# Mutating an antibody Fv against a Greek key protein

Our target was a beta/gamma crystallin 'Greek key' domain-containing protein from Rhizobiaceae.

Target sequence (residues cited without a prefix): MKKTALLLSFALIASPAMAISRYNSQSMTCQSARAAIHNEGAVIFRYPSKRVPGMALYDRYVRNSRFCDGNKYAEWTRIPTKDNPSCRVLNCQNIDNLDGMILVPDNSL

Starting Fv (heavy chain H:, light chain L:, each numbered sequentially): VH: QVQLVQSGAEVKKPGASVKVSCKAFGYNFIRSEIHWVRQAPGQGLEWVGWINPKTGDTNYAQKFQGRVTMTRDTSISTAYMELSRLRSDDTAVYYCARMMNITSYFDIWGQGTMVTVSS VL: DIQMTQSPSSVSASVGDRVTIACRASESIENELNWYQQRPGKAPQLLIYAASNLQSGVPSRFSGSGSGTDFTLTINSLQPEDFATYYCQQQYDSTVTFGGGTKLEIK

The two are predicted to dock like this:
């Protein structure tokens, strides 16, 4: 009566699935918001909707296109920050949004 | 074939208003900001403000706050700049310029609209 | 508002010369600095974006450098068609500001 169970735990050498940092962009300066993106590669910013009162918007912002899924690229947009109501940052957009441009822009923070 | 075509020259008296149009051709109008930049005769470039055609959001240079209104009509791909309470130092060529969401610079400029304010 | 100080206000140079134009921001704008050329009676045209990137179709004799507050446009081996006014422009804050311009005259 020998039960030999070799349990090889290939526990996960998961790359750390780092939780993406979440920030309220209106609690940050534009400089610090852009620095957070630069240093972390991608972050989530939260801020109030101008269109729908009481609604918060959430979106993912990136350092460059390497932080986008395939078929997407980093495109300029604006977010509200403490000192700058239209701070320029990058988020991922579908490459079809280039409107026939031949080259994908190489935008970076 | 991408271009911005502006309305024609205007002559106005002090205290009047002027509305300049900027019609976009050959690109998706709502995918860009439209900026307005003026240049007085023999002088440098001066930024007036921008409009986001998709949302209607605007941002104006402090100097023009309270006197300028930027609007658009997306059905005809046209942006407008209205400047009120004109004075002689508002005499300038007024340009519209595109900043695509995909770039960080003004890549296409309108031909300019001369606005002359004189008594 | 971020102020852009451009110098010199004018320069006179000969064909083949190297010309350097300076632009200083009142506070750091990182690399968010563009350079434009304006010929008389024409709208401005982009030369350099993000401080140092040459726009497609612009001759390689043009170059840009700098970051933070101090920026430079250099024209190597000046050509007759380079007679124009040059502007720097920032877009780092919620506004856009141009330098005062540099008029380049060919001797």
């Amino acid at each position: 009566m020998k039960k030999t169970a070799l349990l090889l735990s290939f526990a996960l050498i998961a790359s750390p699935a780092m939780a993406i940092s979440r920030y309220n962009s209106q609690s940050m300066t534009c400089q610090s918001a852009r620095a957070a993106i630069h240093n972390e590669g991608a972050v989530i910013f939260r801020y109030p909707s101008k269109r729908v009162p009481g609604m918060a918007l959430y979106d993912r912002y990136v350092r460059n296109s390497r932080f986008c899924d395939g078929n997407k690229y980093a495109e300029w947009t604006r977010i509200p920050t403490k000192d700058n109501p239209s701070c320029r940052v990058l988020n991922c957009q579908n490459i079809d949004n280039l409107d026939g441009m031949i080259l994908v822009p190489d935008n970076s923070l | 074939q991408v271009q911005l075509v502006q309305s024609g020259a205007e002559v106005k008296k002090p205290g009047a208003s002027v509305k300049v149009s900027c019609k976009a051709f050959g690109y998706n109008f709502i995918r860009s900001e439209i900026h307005w930049v003026r240049q007085a005769p023999g002088q440098g470039l001066e930024w007036v403000g921008w409009i986001n055609p998709k949302t209607g959001d605007t941002n104006y240079a402090q100097k023009f706050q309270g006197r300028v209104t930027m609007t658009r009509d997306t059905s005809i791909s046209t942006a407008y700049m209205e400047l009120s309470r004109l004075r002689s130092d508002d005499t300038a060529v007024y340009y519209c310029a595109r900043m695509m969401n995909i770039t960080s610079y003004f890549d296409i400029w309108g031909q300019g609209t001369m606005v002359t304010v004189s008594s | 508002d971020i102020q852009m100080t451009q110098s010199p206000s004018s320069v006179s140079a000969s064909v083949g010369d190297r010309v350097t134009i300076a632009c200083r921001a009142s506070e750091s704008i990182e690399n968010e600095l563009n350079w434009y050329q304006q010929r008389p009676g024409k709208a401005p045209q982009l030369l350099i974006y993000a401080a140092s990137n040459l726009q497609s179709g612009v001759p390689s004799r043009f170059s840009g450098s700098g970051s933070g507050t101090d920026f430079t446009l250099t024209i190597n081996s000046l050509q007759p068609e380079d007679f124009a006014t040059y502007y720097c422009q920032q877009q780092y804050d919620s506004t856009v500001t141009f330098g005062g311009g540099t008029k380049l005259e060919i001797k």

Every structure, gain, loss and tie here was computed, not measured.

## H:Met100Tyr/H:Ile102Tyr

We began with two tyrosines in CDR-H3. H:Met100 had grazed the target's Asp99, while H:Ile102 had nestled among Tyr73, Glu75, Leu98 and Met101, its backbone hydrogen-bonded to Asn107. Probably, going by the prediction, the pair left the binder holding its target less tightly. No reliable pose emerged. Two rings may have crowded the loop, but neither could be blamed alone.

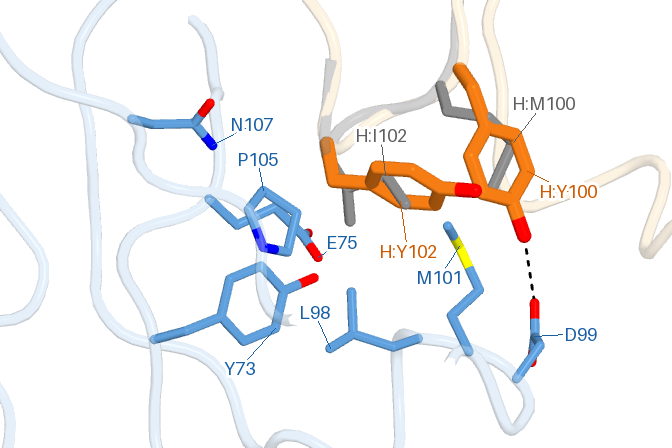
H:Met100Tyr/H:Ile102Tyr, with old side chains gray, new ones orange, and target residues including Tyr73, Leu98 and Asp99 blue. Dashes in these pictures mark polar contacts in a single prediction; the text goes by what most predictions agree on, which may be fewer bonds.

## H:Ser104Arg

Further along CDR-H3, H:Ser104 rested against Trp76. If it became arginine, the complex was predicted to form far less readily. The binder could no longer be placed with confidence, perhaps because a long, positive side chain fitted poorly near the target's own arginines.

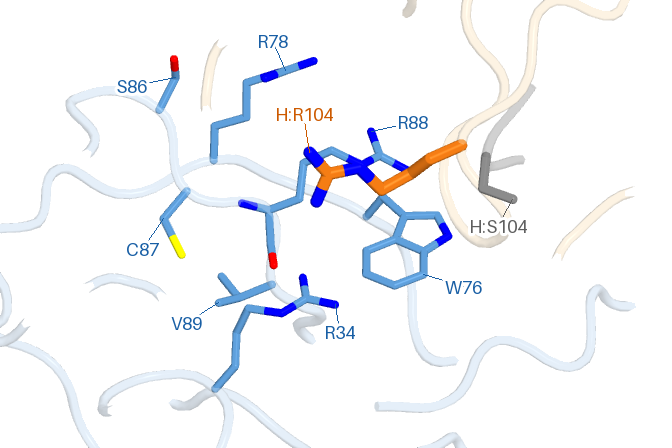
H:Ser104Arg laid onto the parent's pose, with Arg34, Trp76, Arg78 and Arg88.

## H:Met100Tyr/L:Glu32Phe

Here tyrosine again replaced H:Met100, at the edge of Asp99, and phenylalanine replaced L:Glu32, the CDR-L1 salt-bridge partner of Arg34. It was with these mutations that predicted affinity fell steeply. There was no trustworthy structure to inspect. Losing the charge pair was a plausible cause, though the tyrosine may have contributed.

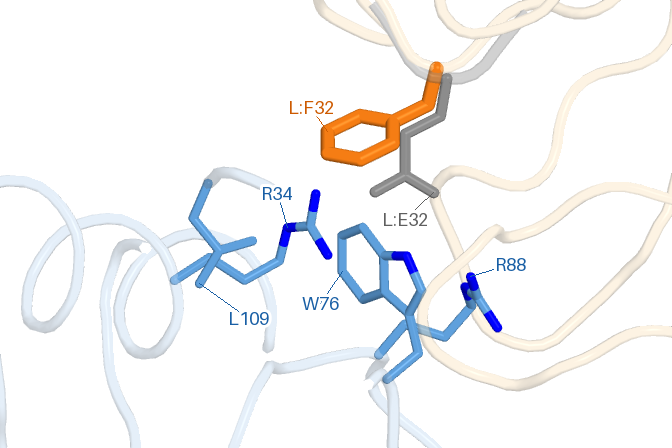
L:Glu32Phe superimposed on the parent's pose, near Arg34, Trp76 and Arg88.

## H:Thr103Lys

H:Thr103, in CDR-H3, only brushed Trp76 and Arg88. Lysine there probably left the modelled binding just as tight. It reached the target's Met101, but that contact apparently added little, and the parent stayed.

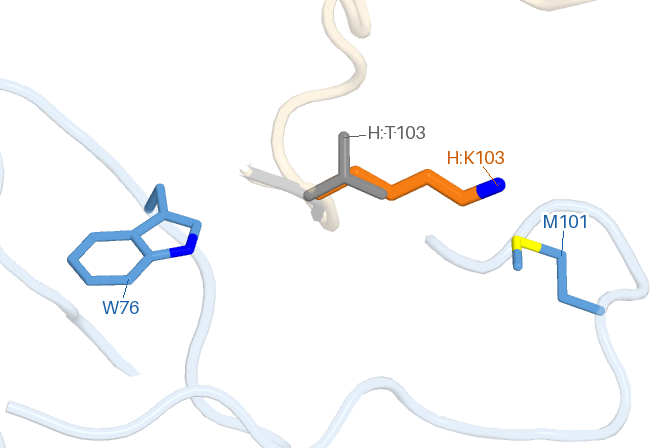
H:Thr103Lys with the target's Trp76 and Met101.

## H:Ser104Ala

What about removing the hydroxyl from H:Ser104, beside Trp76? If the binder took alanine there, its complex was expected to form about as readily. Alanine still met Trp76, although H:Ile102 slipped away from Tyr73 and Glu75. Alongside the arginine result, this suggested that small size mattered more than the hydroxyl. Serine was retained.

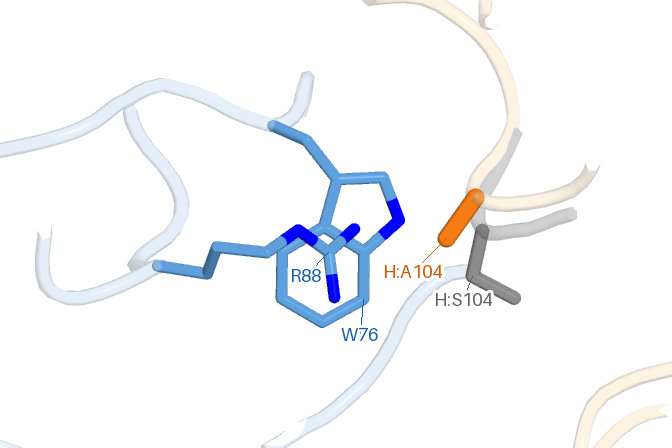
H:Ser104Ala beside Trp76 and Arg88.

## H:Trp50Tyr/H:Asn101His

In the parent, H:Trp50 of CDR-H2 lay against Arg78, and H:Asn101 of CDR-H3 touched Glu75 while sharing a backbone-to-backbone hydrogen bond with Trp76. It was through tyrosine and histidine, respectively, that we modified them, and computed affinity dropped sharply. The pose became uncertain. A smaller ring may have covered Arg78 less well, but the design did not separate the two mutations.

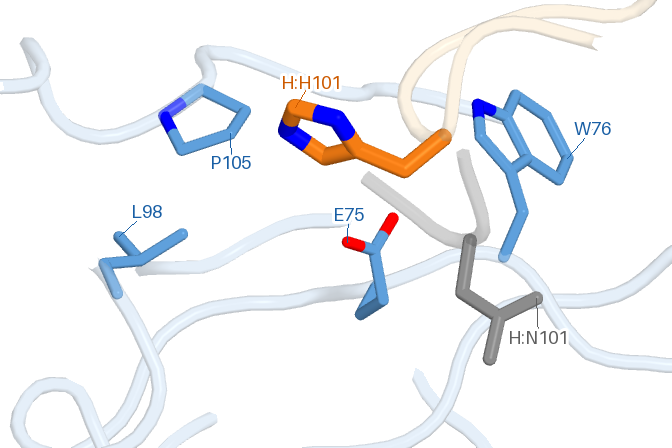
H:Asn101His with Glu75, Trp76, Leu98 and Pro105.

## H:Asp57Glu

H:Asp57, in CDR-H2, scarcely reached Lys50. Lengthening it to glutamate probably left the predicted grip unchanged. The extra carbon did allow a salt bridge with Lys50, but such pairs compete with water and restrain flexible side chains, which may have cancelled the benefit. The mutation was not kept.

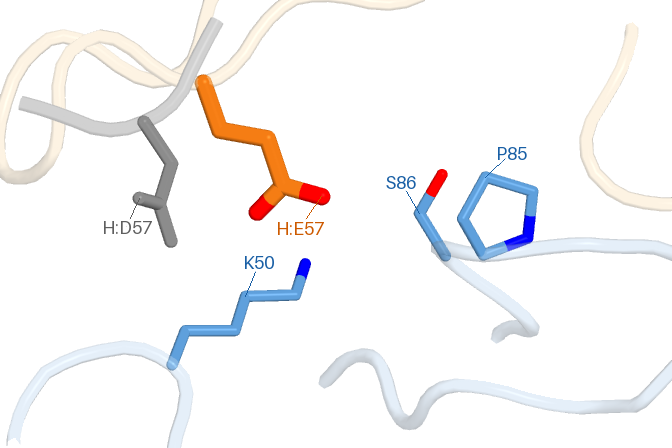
H:Asp57Glu near Lys50, Pro85 and Ser86.

## H:Ile102Ser

This design returned to H:Ile102, which contacted Tyr73, Glu75, Leu98 and Met101. If it shrank to serine, the complex was predicted to form far more readily, and this became the parent.

Serine kept Tyr73 and the backbone hydrogen bond to Asn107, and let the other contacts go. Elsewhere, L:Glu32 gained a salt bridge with Arg88, while H:Glu33 stopped packing against Arg78 but remained paired with its charge. Notice that the mutated residue touched less of the target. One reading is that isoleucine's branched bulk had kept the rest of the Fv from settling in.

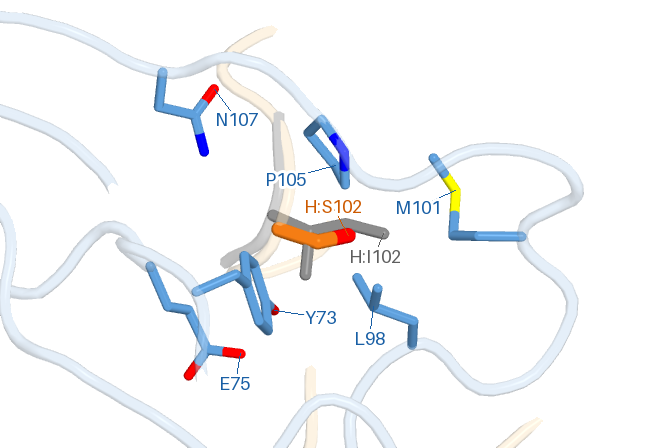
H:Ile102Ser amid Tyr73, Glu75, Leu98, Met101 and Asn107.

## L:Asp93Gly

Over in CDR-L3, L:Asp93 made only glancing contact with Asn84. It was through glycine here that the binder changed, and its predicted affinity rose, giving us a new parent. Glycine hardly touched Asn84 either, but the backbone of neighbouring L:Tyr92 now hydrogen-bonded to it, while H:Trp50 lost contact with Ser86. Glycine's flexibility may have let the loop turn toward the target.

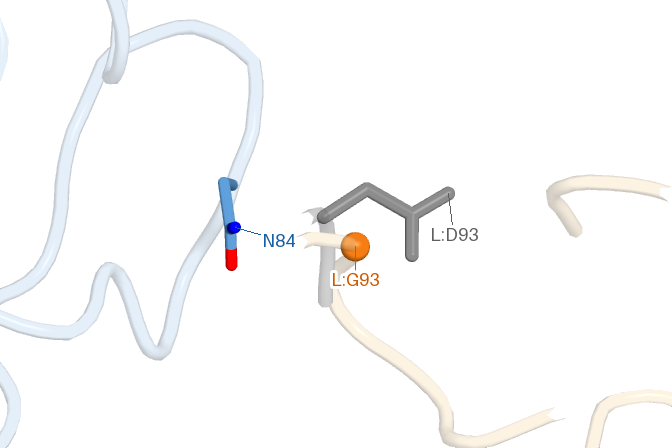
L:Asp93Gly beside Asn84.

## L:Asn53Lys

L:Asn53, in CDR-L2, had no consistent partner on the target. Swapping it for lysine probably left the modelled complex about as tight. The lysine hydrogen-bonded to the backbone of Asp106, seemingly too peripheral a contact to matter, and it was not carried forward.

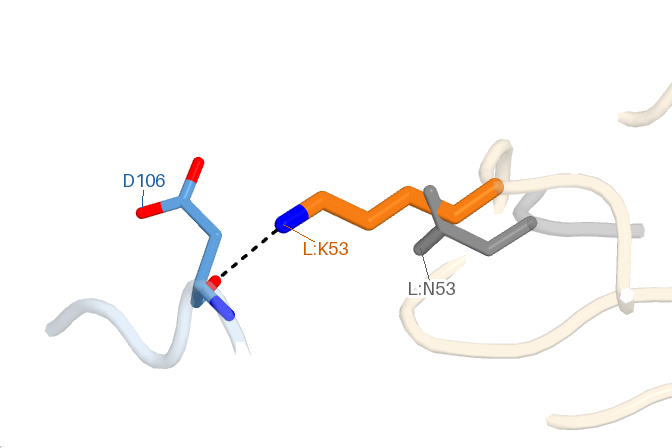
L:Asn53Lys with Asp106.

## H:Glu33Lys/H:Asp57Tyr

H:Glu33 of CDR-H1 formed a salt bridge with Arg78, and H:Asp57 skimmed Lys50. If they became lysine and tyrosine, the complex was expected to form much less readily. No dependable pose came back. Putting a positive charge opposite Arg78 was the natural suspect, although the tyrosine was never tested alone.

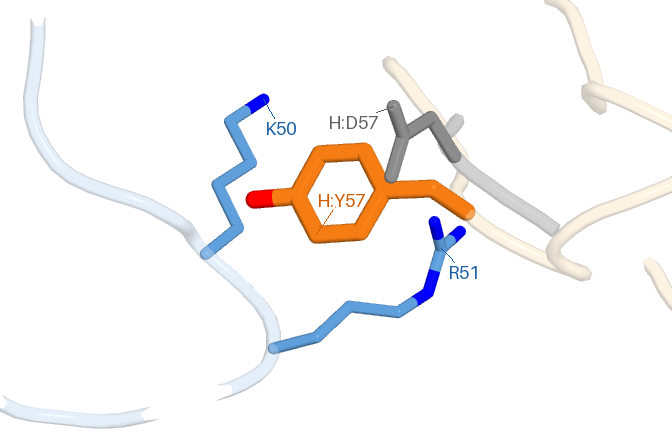
H:Asp57Tyr overlaid on the parent's pose, with Lys50 and Arg51.

## H:Ser102Asp

H:Ser102 sat against Tyr73 and bonded to Asn107 through its backbone. It was with aspartate in its place that computed affinity fell a long way. Aspartate touched Tyr73, Leu98 and Pro105, but the Asn107 bond was gone. Charge was presumably costly among these largely nonpolar neighbours, so the site seemed to prefer something both small and neutral.

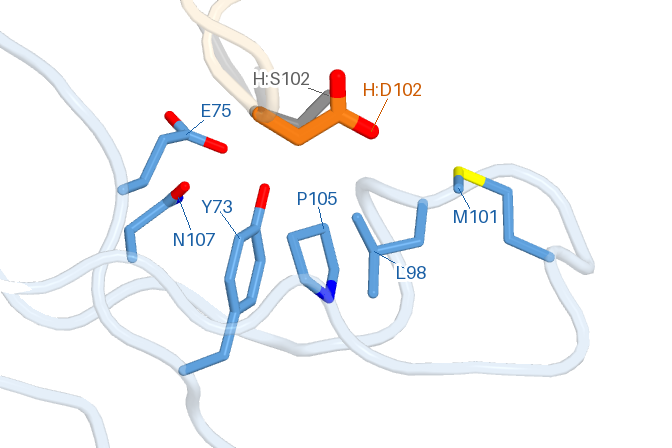
H:Ser102Asp among Tyr73, Leu98, Pro105 and Asn107.

## L:Glu32Arg

By now L:Glu32 formed salt bridges with both Arg34 and Arg88. Probably, by the calculation, arginine there left the binder holding on far less tightly. It leaned on Trp76 and hydrogen-bonded to the backbone of Ser108, but both bridges were lost and its charge sat close to Arg34. This single mutation supported what the phenylalanine design had only suggested: that this patch favored an acid.

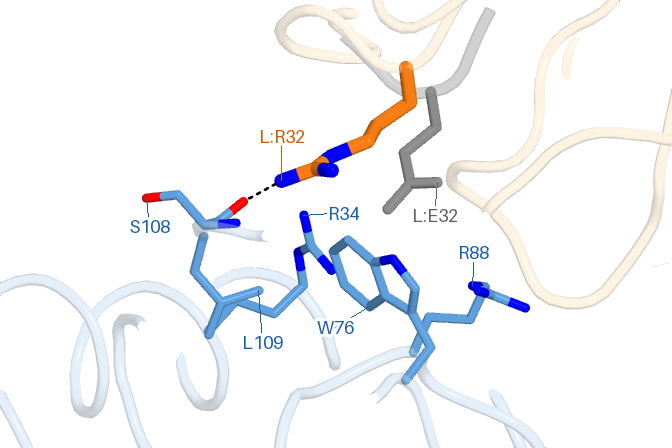
L:Glu32Arg with Arg34, Trp76, Arg88 and Ser108.

## H:Asn28Lys/H:Asn101Phe

H:Asn28 of CDR-H1 just grazed Asp99, while H:Asn101 contacted Glu75 and the backbone of Trp76. If they became lysine and phenylalanine, the complex was predicted to form more readily, and this design took over as parent.

Lysine packed against Asp99, and phenylalanine preserved both the Glu75 contact and the backbone hydrogen bond to Trp76. A positive charge near an acid could have helped, as could a broader packing surface, so the credit belonged to the pair.

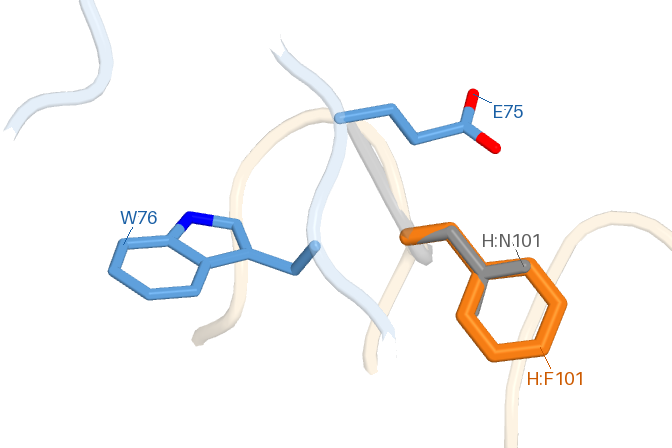
H:Asn101Phe against Glu75 and Trp76.

## H:Thr103Asn

In this parent, H:Thr103 lightly brushed Trp76, Met101 and Pro105. It was through asparagine that the loop was altered, and predicted affinity held steady. Asparagine merely skirted Trp76 and Arg88, while H:Lys28 gained a salt bridge with Asp99. As with lysine earlier, the position seemed to bear little load, and threonine stayed.

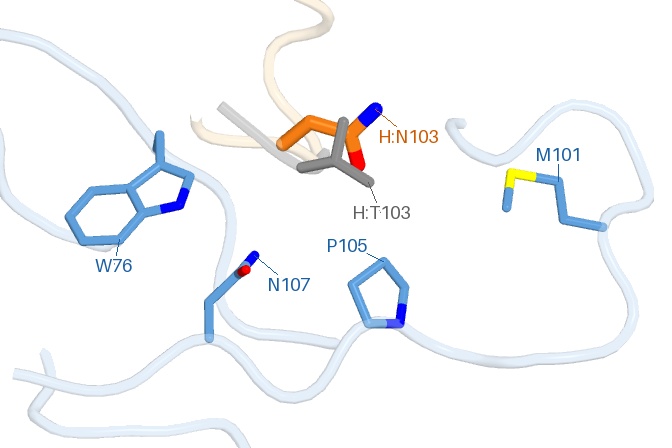
H:Thr103Asn near Trp76, Met101, Pro105 and Asn107.

## H:Arg31Tyr

H:Arg31, in CDR-H1, formed a salt bridge with Glu75, lay against Asn97 and hydrogen-bonded to that residue's backbone. Tyrosine there probably left the computed binding just as tight. The ring met Asn97 and Asp99, and the backbone of H:Lys28 bonded to Asp99, while L:Ser94 lost touch with Asn84. Gains may have balanced losses, and the parent stood.

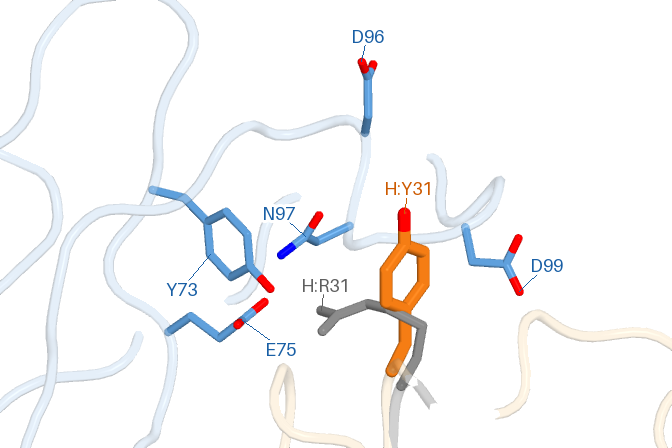
H:Arg31Tyr with Glu75, Asn97 and Asp99.

## H:Arg31Val

And a much shorter side chain in place of H:Arg31, the partner of Glu75 and Asn97? If the binder took valine, its complex was expected to form about as readily. Valine still touched Asn97, and H:Lys28 again gained the backbone bond to Asp99. The Glu75 salt bridge therefore looked dispensable, though arginine remained.

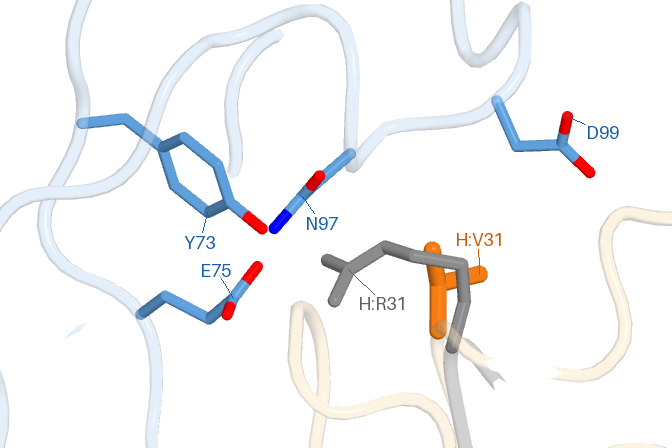
H:Arg31Val near Tyr73, Glu75, Asn97 and Asp99.

## H:Asn28Lys/H:Asn101Phe/H:Ile102Ser/L:Asp93Gly

These mutations made up the best design, which had a confidently modelled interface and was predicted to bind far better than the start.

Its sequence: VH: QVQLVQSGAEVKKPGASVKVSCKAFGYKFIRSEIHWVRQAPGQGLEWVGWINPKTGDTNYAQKFQGRVTMTRDTSISTAYMELSRLRSDDTAVYYCARMMFSTSYFDIWGQGTMVTVSS VL: DIQMTQSPSSVSASVGDRVTIACRASESIENELNWYQQRPGKAPQLLIYAASNLQSGVPSRFSGSGSGTDFTLTINSLQPEDFATYYCQQQYGSTVTFGGGTKLEIK

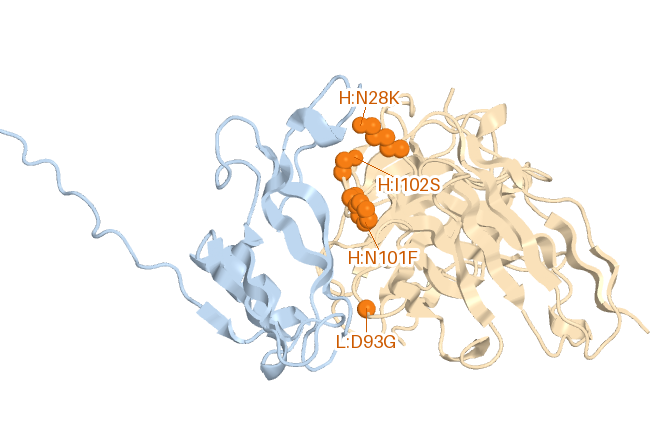
The whole final complex, with the target pale blue, the binder pale orange and side chains that differ from the start as orange spheres.

So what did this target want? The predictions favored acids facing its arginines: L:Glu32 with Arg34 and Arg88 and, on less direct evidence, H:Glu33 with Arg78 and L:Glu30 with Arg34. H:Trp50 and L:Tyr92 added aromatic packing against Arg78 and Arg34, respectively.

In CDR-H3, they favored small, neutral side chains at H:102 and H:104, along with backbone hydrogen bonds to Trp76 and Asn107. They also favored glycine at L:93, and phenylalanine at H:101 together with lysine at H:28. H:31 and H:103 tolerated the replacements tried, and extra polar contacts from H:57 or L:53 bought no clear gain.

The things to avoid were a positive charge at L:32 or H:104, bulk or negative charge at H:102 and, more tentatively, disturbing the residues that held Arg78.